# Fitting a minibinder to an ArsR-type helix-turn-helix protein

A histidine sat in a loop at one edge of the binding site, offering both a ring to lean against and nitrogens for hydrogen bonding. It belonged to the target, an HTH ArsR-type domain-containing protein, and beside it ran a helix that mixed hydrophobic side chains with glutamates. All structures and binding outcomes described here were computed, not measured.

The target sequence: MVQKRDNMELGIVGLLLKADNHVRGIAKKLDESHSTVLRKLNSLTKENVVDSRREGKNKIFFLKDNFFSRSYILQAELHKLAKLLRRHPELGVIFEEILKKTDEGLIVLFGSYAKGLAKKGSDIDIYIETKSRNIKKIIEGIHSKINVKIGTFDVKSPLIKEIIKDHVIIRGIEVFYEKQILE

The starting binder, 70 residues long: MSRSEFGLTREELEELFDLLQDMPPEEANLAIEITRKAGGRVTPAEIARRMDEAGDNAREALEELLRELQ

Co-folded model of the target and the binder:
Amino acid sequence: MVQKRDNMELGIVGLLLKADNHVRGIAKKLDESHSTVLRKLNSLTKENVVDSRREGKNKIFFLKDNFFSRSYILQAELHKLAKLLRRHPELGVIFEEILKKTDEGLIVLFGSYAKGLAKKGSDIDIYIETKSRNIKKIIEGIHSKINVKIGTFDVKSPLIKEIIKDHVIIRGIEVFYEKQILE
Amino acid sequence: MSRSEFGLTREELEELFDLLQDMPPEEANLAIEITRKAGGRVTPAEIARRMDEAGDNAREALEELLRELQ
Repeated sequence: MVQKRDNMELGIVGLLLKADNHVRGIAKKLDESHSTVLRKLNSLTKENVVDSRREGKNKIFFLKDNFFSRSYILQAELHKLAKLLRRHPELGVIFEEILKKTDEGLIVLFGSYAKGLAKKGSDIDIYIETKSRNIKKIIEGIHSKINVKIGTFDVKSPLIKEIIKDHVIIRGIEVFYEKQILE
Repeated sequence: MSRSEFGLTREELEELFDLLQDMPPEEANLAIEITRKAGGRVTPAEIARRMDEAGDNAREALEELLRELQ
């Protein structure tokens, strides 16, 4: 049994974290062949990570909610961070500073950088799960472009819904998913 | 003012961020490592000056600088 993950499997998991989908939809989003994606989905199915259902003529794949999928989810989130830092090494400097200045357990990048839409001069949008205005002030003091949002992780709020949709987690991947389960 | 994990003042950190955004990622990674190893003694302004002096050889100049800090 091989423990190695490849970029395509983690890409598939990342897409299924956002929405259930059929093979053709996944292949289009990854710019990969239908047969290659299907082979990876079948492998993930054998590993108890994904499953499928019928909706009319479509076979729709989705992530299972079990211990086997949690490792893949963790790796998919870390893969997103690695890809971000390859494209934007300057964020690595900022993230190191953030992580040294606070011990808060959930810190998430959102906004234009997380969406892959950032340009020179874009804000660095950071969510920190805390009620401390002092932490907000400290972290915003690192760089003039940093914009910090704080508060309870409320899955019903528009801000948290945006973050769940498009994000890169700096700290607290497991906490991030646990808070969504507790509703 | 306290210094960053890279040994930089806040103003120097602003300068580093701006400099890195104007570089190809490979050169940006070299500049980050230079700053880290030098403990902030090589400023963003000095990195920019060395790159300007080297022109088309900027990457090689940064690699040489990083080797000197070993």

That histidine was H143. Throughout, residues numbered up to 70 are the binder's, and higher numbers are the target's. The binder's first helix lay across I94, I142 and H143, its second helix covered P89, and its N-terminal loop ran past E96, E97 and K100. Each variant was made from, and compared with, the best design so far, called the baseline.

## The two helices and the N-terminal loop

The first variant combined L13→I, A28→L and N29→G. L13 had touched the target's I142, while A28 and N29 rested on P89. What these mutations did to predicted binding was weaken it severely, and no reliable complex emerged. A larger side chain at 28 may have crowded the proline, and both glycine and β-branched isoleucine suit a helix less well than the residues they replaced. The three effects could not be separated.

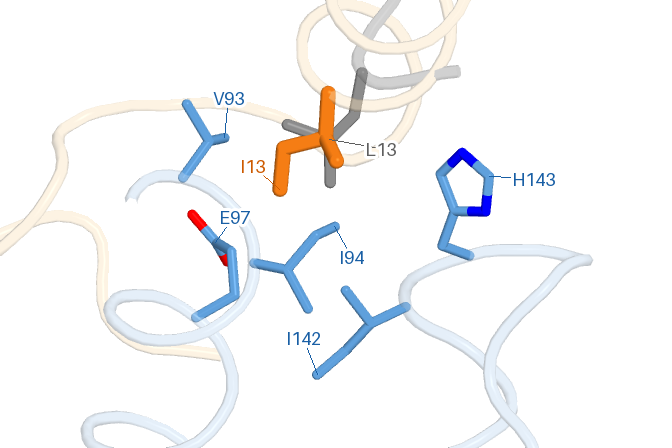
L13→I, with the variant laid onto the earlier pose, showing the old side chain in gray, the new one in orange, and target residues V93, I94, E97, I142 and H143 in blue. Only one of the repeated predictions is pictured each time, with dashes for its possible hydrogen bonds; some don't hold up in repeat predictions, and the text doesn't count them.

Next came E5→T, in the loop, where the glutamate lay against K100 and its backbone hydrogen-bonded to E97. Binding held steady, per the model. Threonine kept both interactions and added another hydrogen bond to E97. The negative charge was apparently dispensable, and the extra bond, perhaps competing with water, brought no evident benefit.

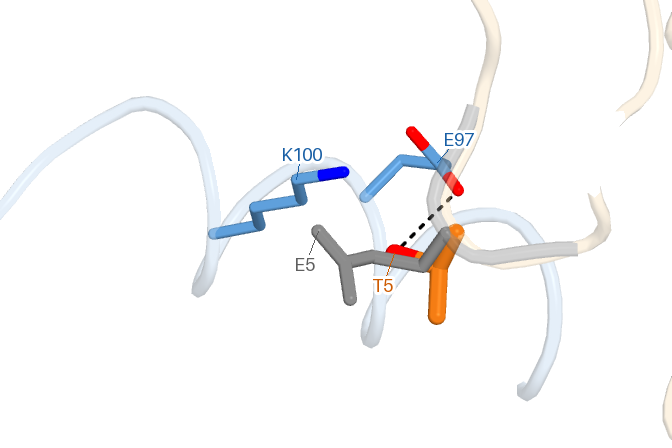
E5→T beside the target's E97 and K100.

## The histidine loop

E14 lay against H143 and S144, hydrogen-bonding to both side chains and to the S144 backbone. In the event of E14→N, affinity was expected to stay put. The shorter amide still reached H143 and the S144 backbone but lost the serine side chain, and N29 slipped off P89. A neutral polar group seemed sufficient here.

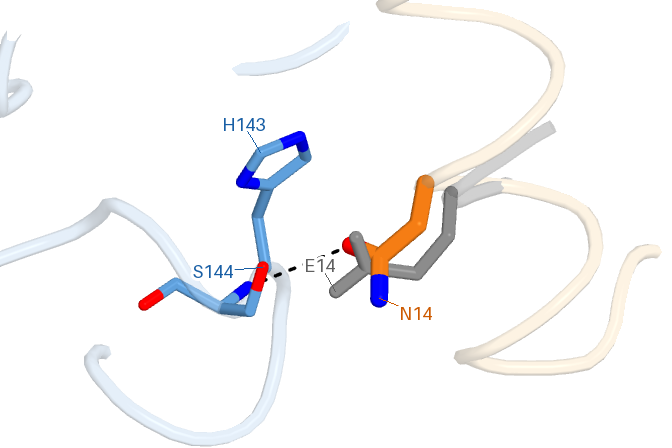
E14→N with the target's H143 and S144.

E14→L was then paired with I32→L, removing the same hydrogen bonds and reshaping a side chain that sat on P89 and V93. Per the model, binding moved sharply downward, and the binder could not be placed with confidence. Leucine may have been a poor neighbor for the polar loop, or the altered branching at 32 may have spoiled the fit.

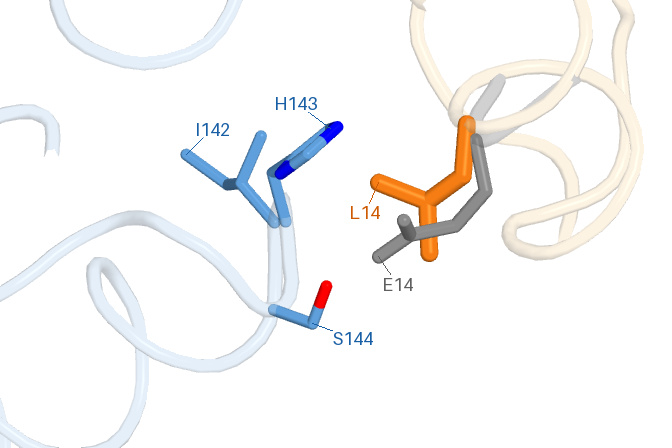
E14→L near I142, H143 and S144, with the variant superimposed on the earlier pose.

E14→R reversed the charge facing H143 and S144. What happened to predicted binding was that it went down. Arginine leaned on H143 but made none of the glutamate's hydrogen bonds. Elsewhere, L13 gained contact with V93 and E97, and D18 hydrogen-bonded to H143. A long, positive side chain was plausibly ill suited to this loop.

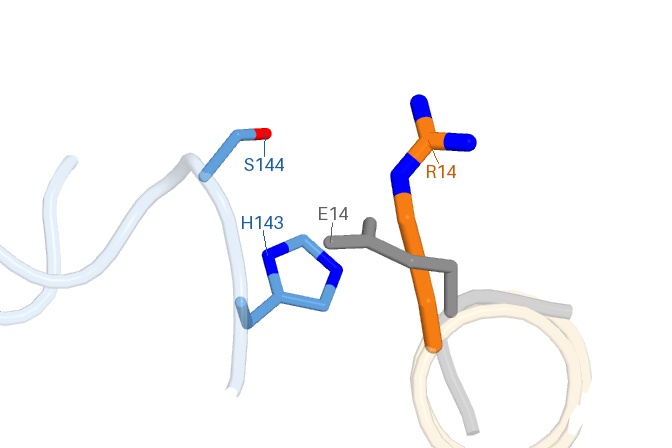
E14→R next to the target's H143 and S144.

E14→A cut the same hydrogen-bonding side chain back to a methyl group. Its predicted effect was to leave binding as it was. Alanine only grazed I142 and H143, and R10 lost its hydrogen bond to the G141 backbone, while L13 and D18 gained the same contacts as in the arginine variant. The glutamate's bonds were therefore replaceable, which suggested that arginine had suffered from its own bulk or charge.

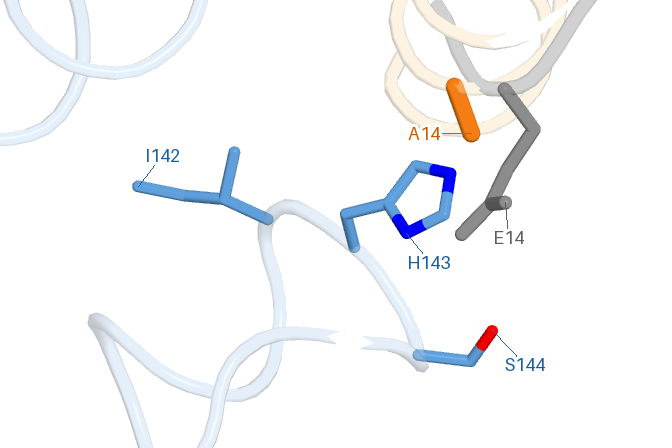
E14→A with the target's I142, H143 and S144.

## The hydrophobic patch and its charged rim

L13→F was tried at a position where leucine had reached only I142. Binding rose, per the model, and this variant became the baseline. The ring spread across V93, I94, E97, I142 and H143, while L20 took over a contact with V93 from L16. Phenylalanine probably filled space that leucine had left open, burying more hydrophobic surface between the target's helix and its histidine loop.

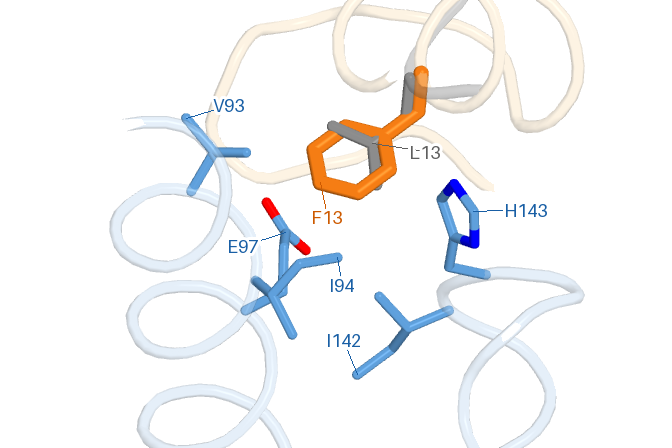
L13→F among the target's V93, I94, E97, I142 and H143.

The next variant joined E14→L, at the H143 and S144 contact, with D22→E, where aspartate formed a salt bridge with K120. With this pair, affinity was expected to decrease greatly. The binder adopted a different pose, with L14 against A82 and R86 and E22 lacking a stable partner. Both variants carrying L14 had now lost the original pose, which cast suspicion on leucine, although it was never tested alone.

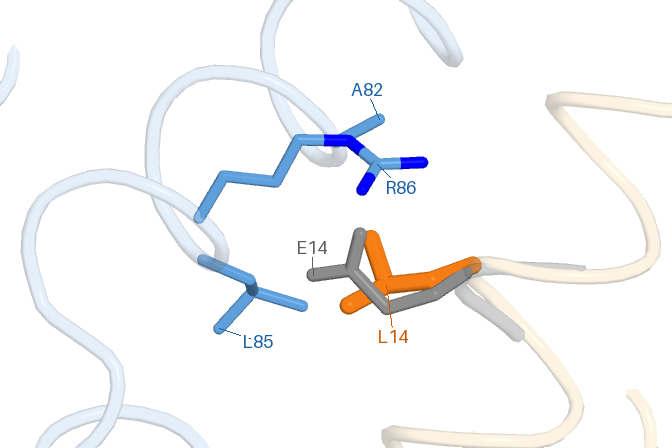
E14→L near the target's A82, L85 and R86, with the old binder laid onto the new pose.

E5→I came together with D18→S. E5 lay against E97 and K100, with its backbone bonded to E97, whereas D18 had no lasting target contact. Relative to the baseline, modelled binding moved upward, and both mutations were carried forward. I5 kept the backbone bond and lay along E96, E97 and K100, while S18 just brushed K120. Isoleucine may have covered the aliphatic stems of those charged residues, and shedding two negative charges may have eased the approach to an acidic helix. Neither mutation could be credited alone.

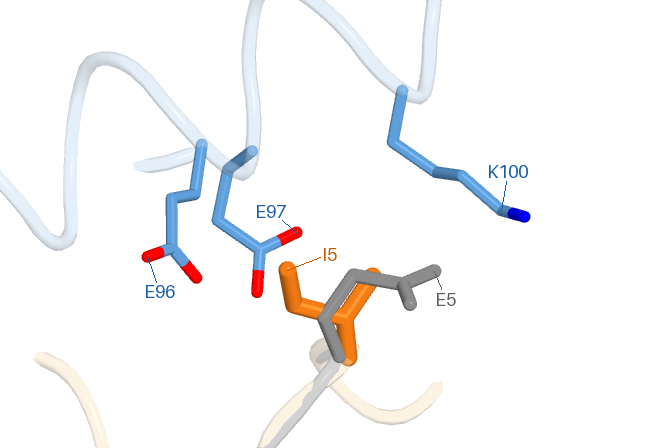
E5→I alongside the target's E96, E97 and K100.

N29→S and R36→Q both altered the second helix, where N29 was now only skimming P89 and R36 formed a salt bridge with E96. What happened to computed binding was that it went down. Q36 retained a hydrogen bond to E96, but neither S29 nor I32 held on to P89, although Q21 gained contact with K120. Losing the charge pair, uncovering the proline, or both could have accounted for the decline.

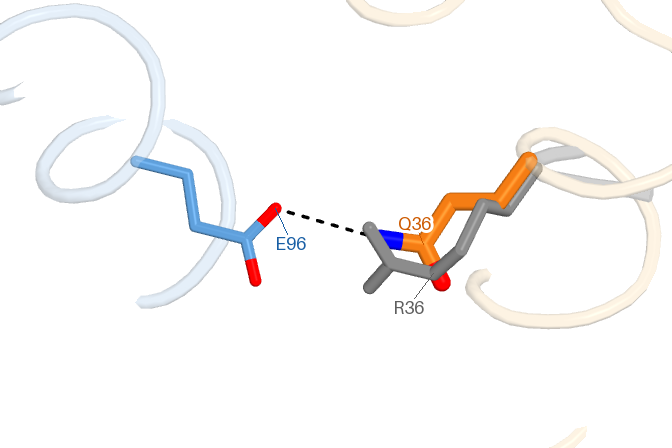
R36→Q facing the target's E96.

S4→N and D22→E changed a serine hydrogen-bonded to E97 and the aspartate paired with K120. The pair left predicted binding about where it was. N4 rested against E97 without the hydrogen bond, and E22 kept the salt bridge while also lying against the lysine. P25 gained contact with P89, and F13 lost H143. Either acid seemed able to serve K120, making D22→E the less likely cause of the earlier change of pose.

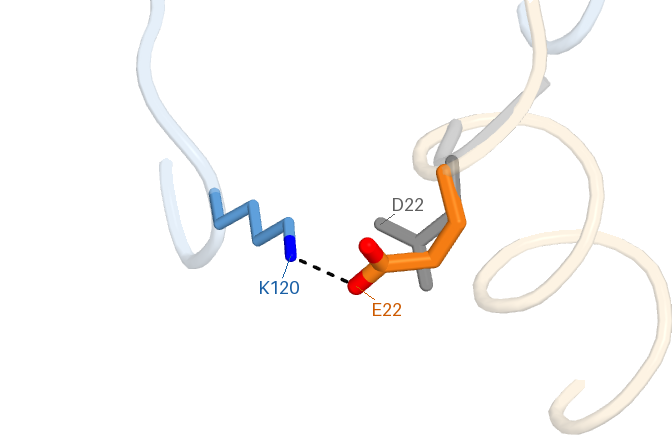
D22→E beside the target's K120.

## Around V93 and P89

S4→N was tried again, now with F6→Y and L16→F. S4 was bonded to E97, F6 sat on V93, and L16 made only glancing contact with that valine. Binding rose, per the model, and all three mutations entered the baseline. Y6 stayed on V93 and added a hydrogen bond to E96, N4 lay against E97, and F16 remained marginal to the interface. Elsewhere, F17 reached L91, S18 bonded to K120 and P25 met P89, while F13 lost H143. Tyrosine offered an appealing explanation, a ring for the valine and a hydroxyl for the glutamate, but its contribution was not isolated.

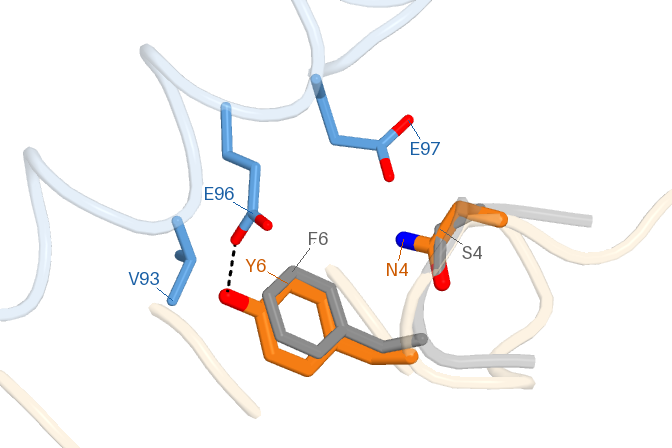
F6→Y and S4→N with the target's V93, E96 and E97.

N4→R and N29→F replaced asparagines that touched E97 and P89, respectively. With these in place, affinity was expected to decrease. F29 still contacted the proline and F13 regained H143, but R4 found no steady partner despite the nearby glutamates. I5 lost its contacts with E96 and K100 and its backbone bond to E97. The loosened loop was a likely cause, though either mutation might have brought it about.

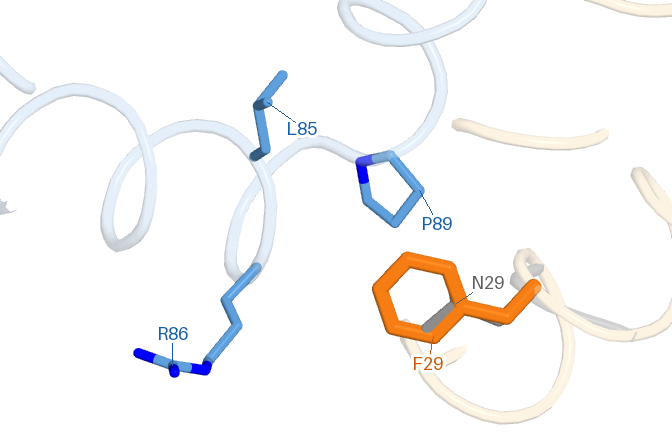
N29→F near the target's L85, R86 and P89.

## The central ring and its flanks

F17→Y added a hydroxyl to a ring nestled among E90, L91, I94, I124 and H143. Per the model, binding moved neither up nor down. Tyrosine kept those neighbors except L91 and hydrogen-bonded to Y113, while F13 regained H143 and S18 lost its bond to K120. The pocket apparently accepted either ring, with gains and losses roughly cancelling.

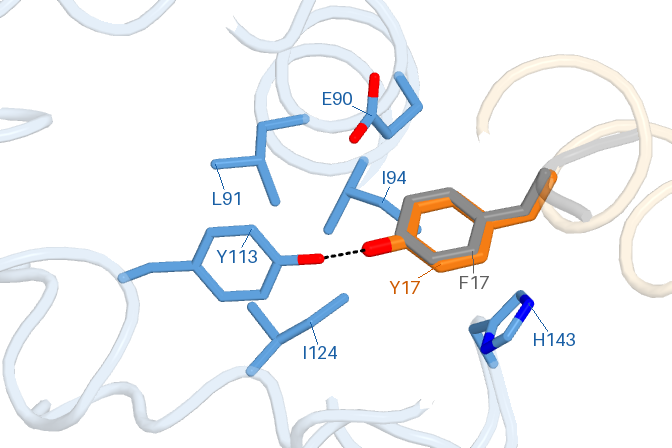
F17→Y surrounded by the target's E90, L91, I94, Y113, I124 and H143.

R10→H was combined with E14→R. R10 bonded to the G141 backbone and lay along I142 and H143, and E14 held its bonds to H143 and S144. What happened to predicted binding was that it fell steeply. H10 kept the backbone bond but no longer covered I142 or H143, R14 hardly reached the loop, and S18 let go of K120. E14→R had already been unfavorable in an earlier background, and shortening residue 10 probably compounded the loss.

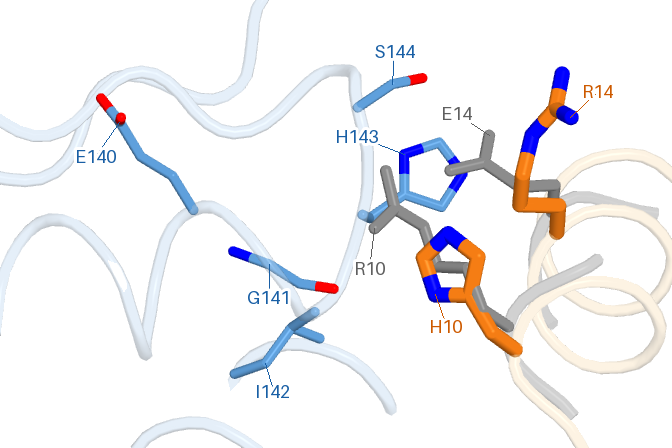
R10→H and E14→R along the target's E140, G141, I142, H143 and S144.

F17→K, P25→A and I32→A together altered the ring in the central pocket, a proline resting on P89, and the isoleucine spanning P89 and V93. They weakened predicted binding drastically, leaving no trustworthy docked structure. Placing a charge in a largely hydrophobic pocket would be costly, and the alanines offered less surface to P89, so any of the three could have contributed.

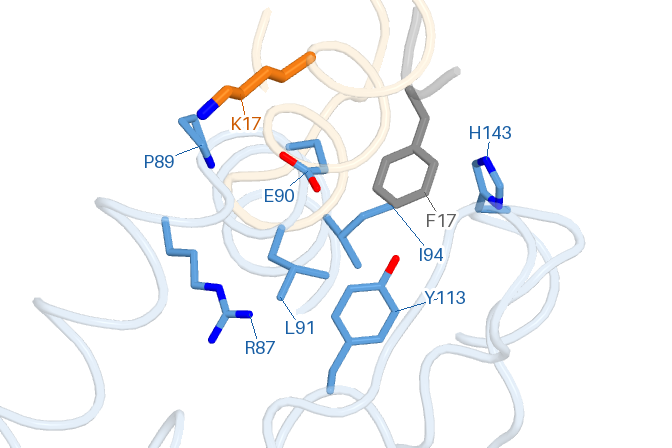
F17→K among the target's R87, P89, E90, L91, I94, Y113 and H143, with the variant laid onto the earlier pose.

N4→D, I5→N and E14→T were tried together. N4 had touched E97, I5 had lain along E96, E97 and K100, and E14 had bonded to H143 and S144. Binding dropped heavily, per the model. D4 put a negative charge close to E97, and N5 made new hydrogen bonds to E97 and the E96 backbone but gave up isoleucine's nonpolar contacts. T14 scarcely met H143, R10 lost that histidine, and S18 lost its bond to K120. Repulsion and reduced packing were plausible causes, and the added hydrogen bonds evidently did not compensate.

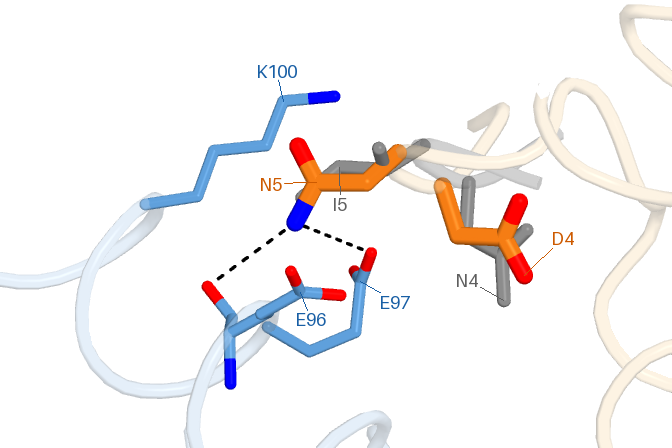
I5→N and N4→D beside the target's E96, E97 and K100.

## What the target wants from a binder

The best design carried S4→N, E5→I, F6→Y, L13→F, L16→F and D18→S. It had a confidently modelled interface and was predicted to bind far better than the start.

Its sequence: MSRNIYGLTREEFEEFFSLLQDMPPEEANLAIEITRKAGGRVTPAEIARRMDEAGDNAREALEELLRELQ

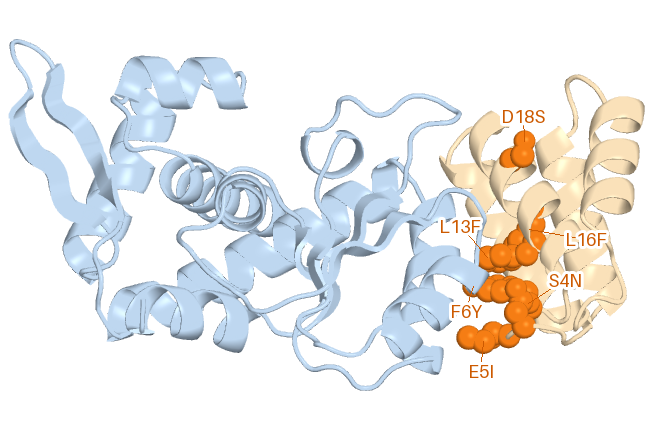
The final complex, with the target in pale blue, the binder in pale orange, and side chains that differ from the start as orange spheres.

The predictions favored aromatic rings at binder positions 13 and 17, covering the patch formed by V93, I94, I124, I142 and H143. L13→F was the one improvement traced to a single mutation, and position 17 accepted phenylalanine or tyrosine. Around this core, the best design kept L20 against E90 and V93, and P25, A28, N29 and I32 over P89.

At the rim, the favored combinations placed isoleucine at 5 along the stems of E96, E97 and K100, and tyrosine at 6 between V93 and E96. They retained arginine at 10 for the histidine loop, arginine at 36 for E96, and an acid at 22 for K120. Position 14 tolerated glutamate, asparagine or alanine.

The predictions argued against arginine at 14. More tentatively, since these came only in combinations, they disfavored leucine at 14, lysine at 17, an acid at 4 beside E97, and remodelling the residues over P89. Overall, filling the hydrophobic patch was favored more clearly than adding hydrogen bonds around it.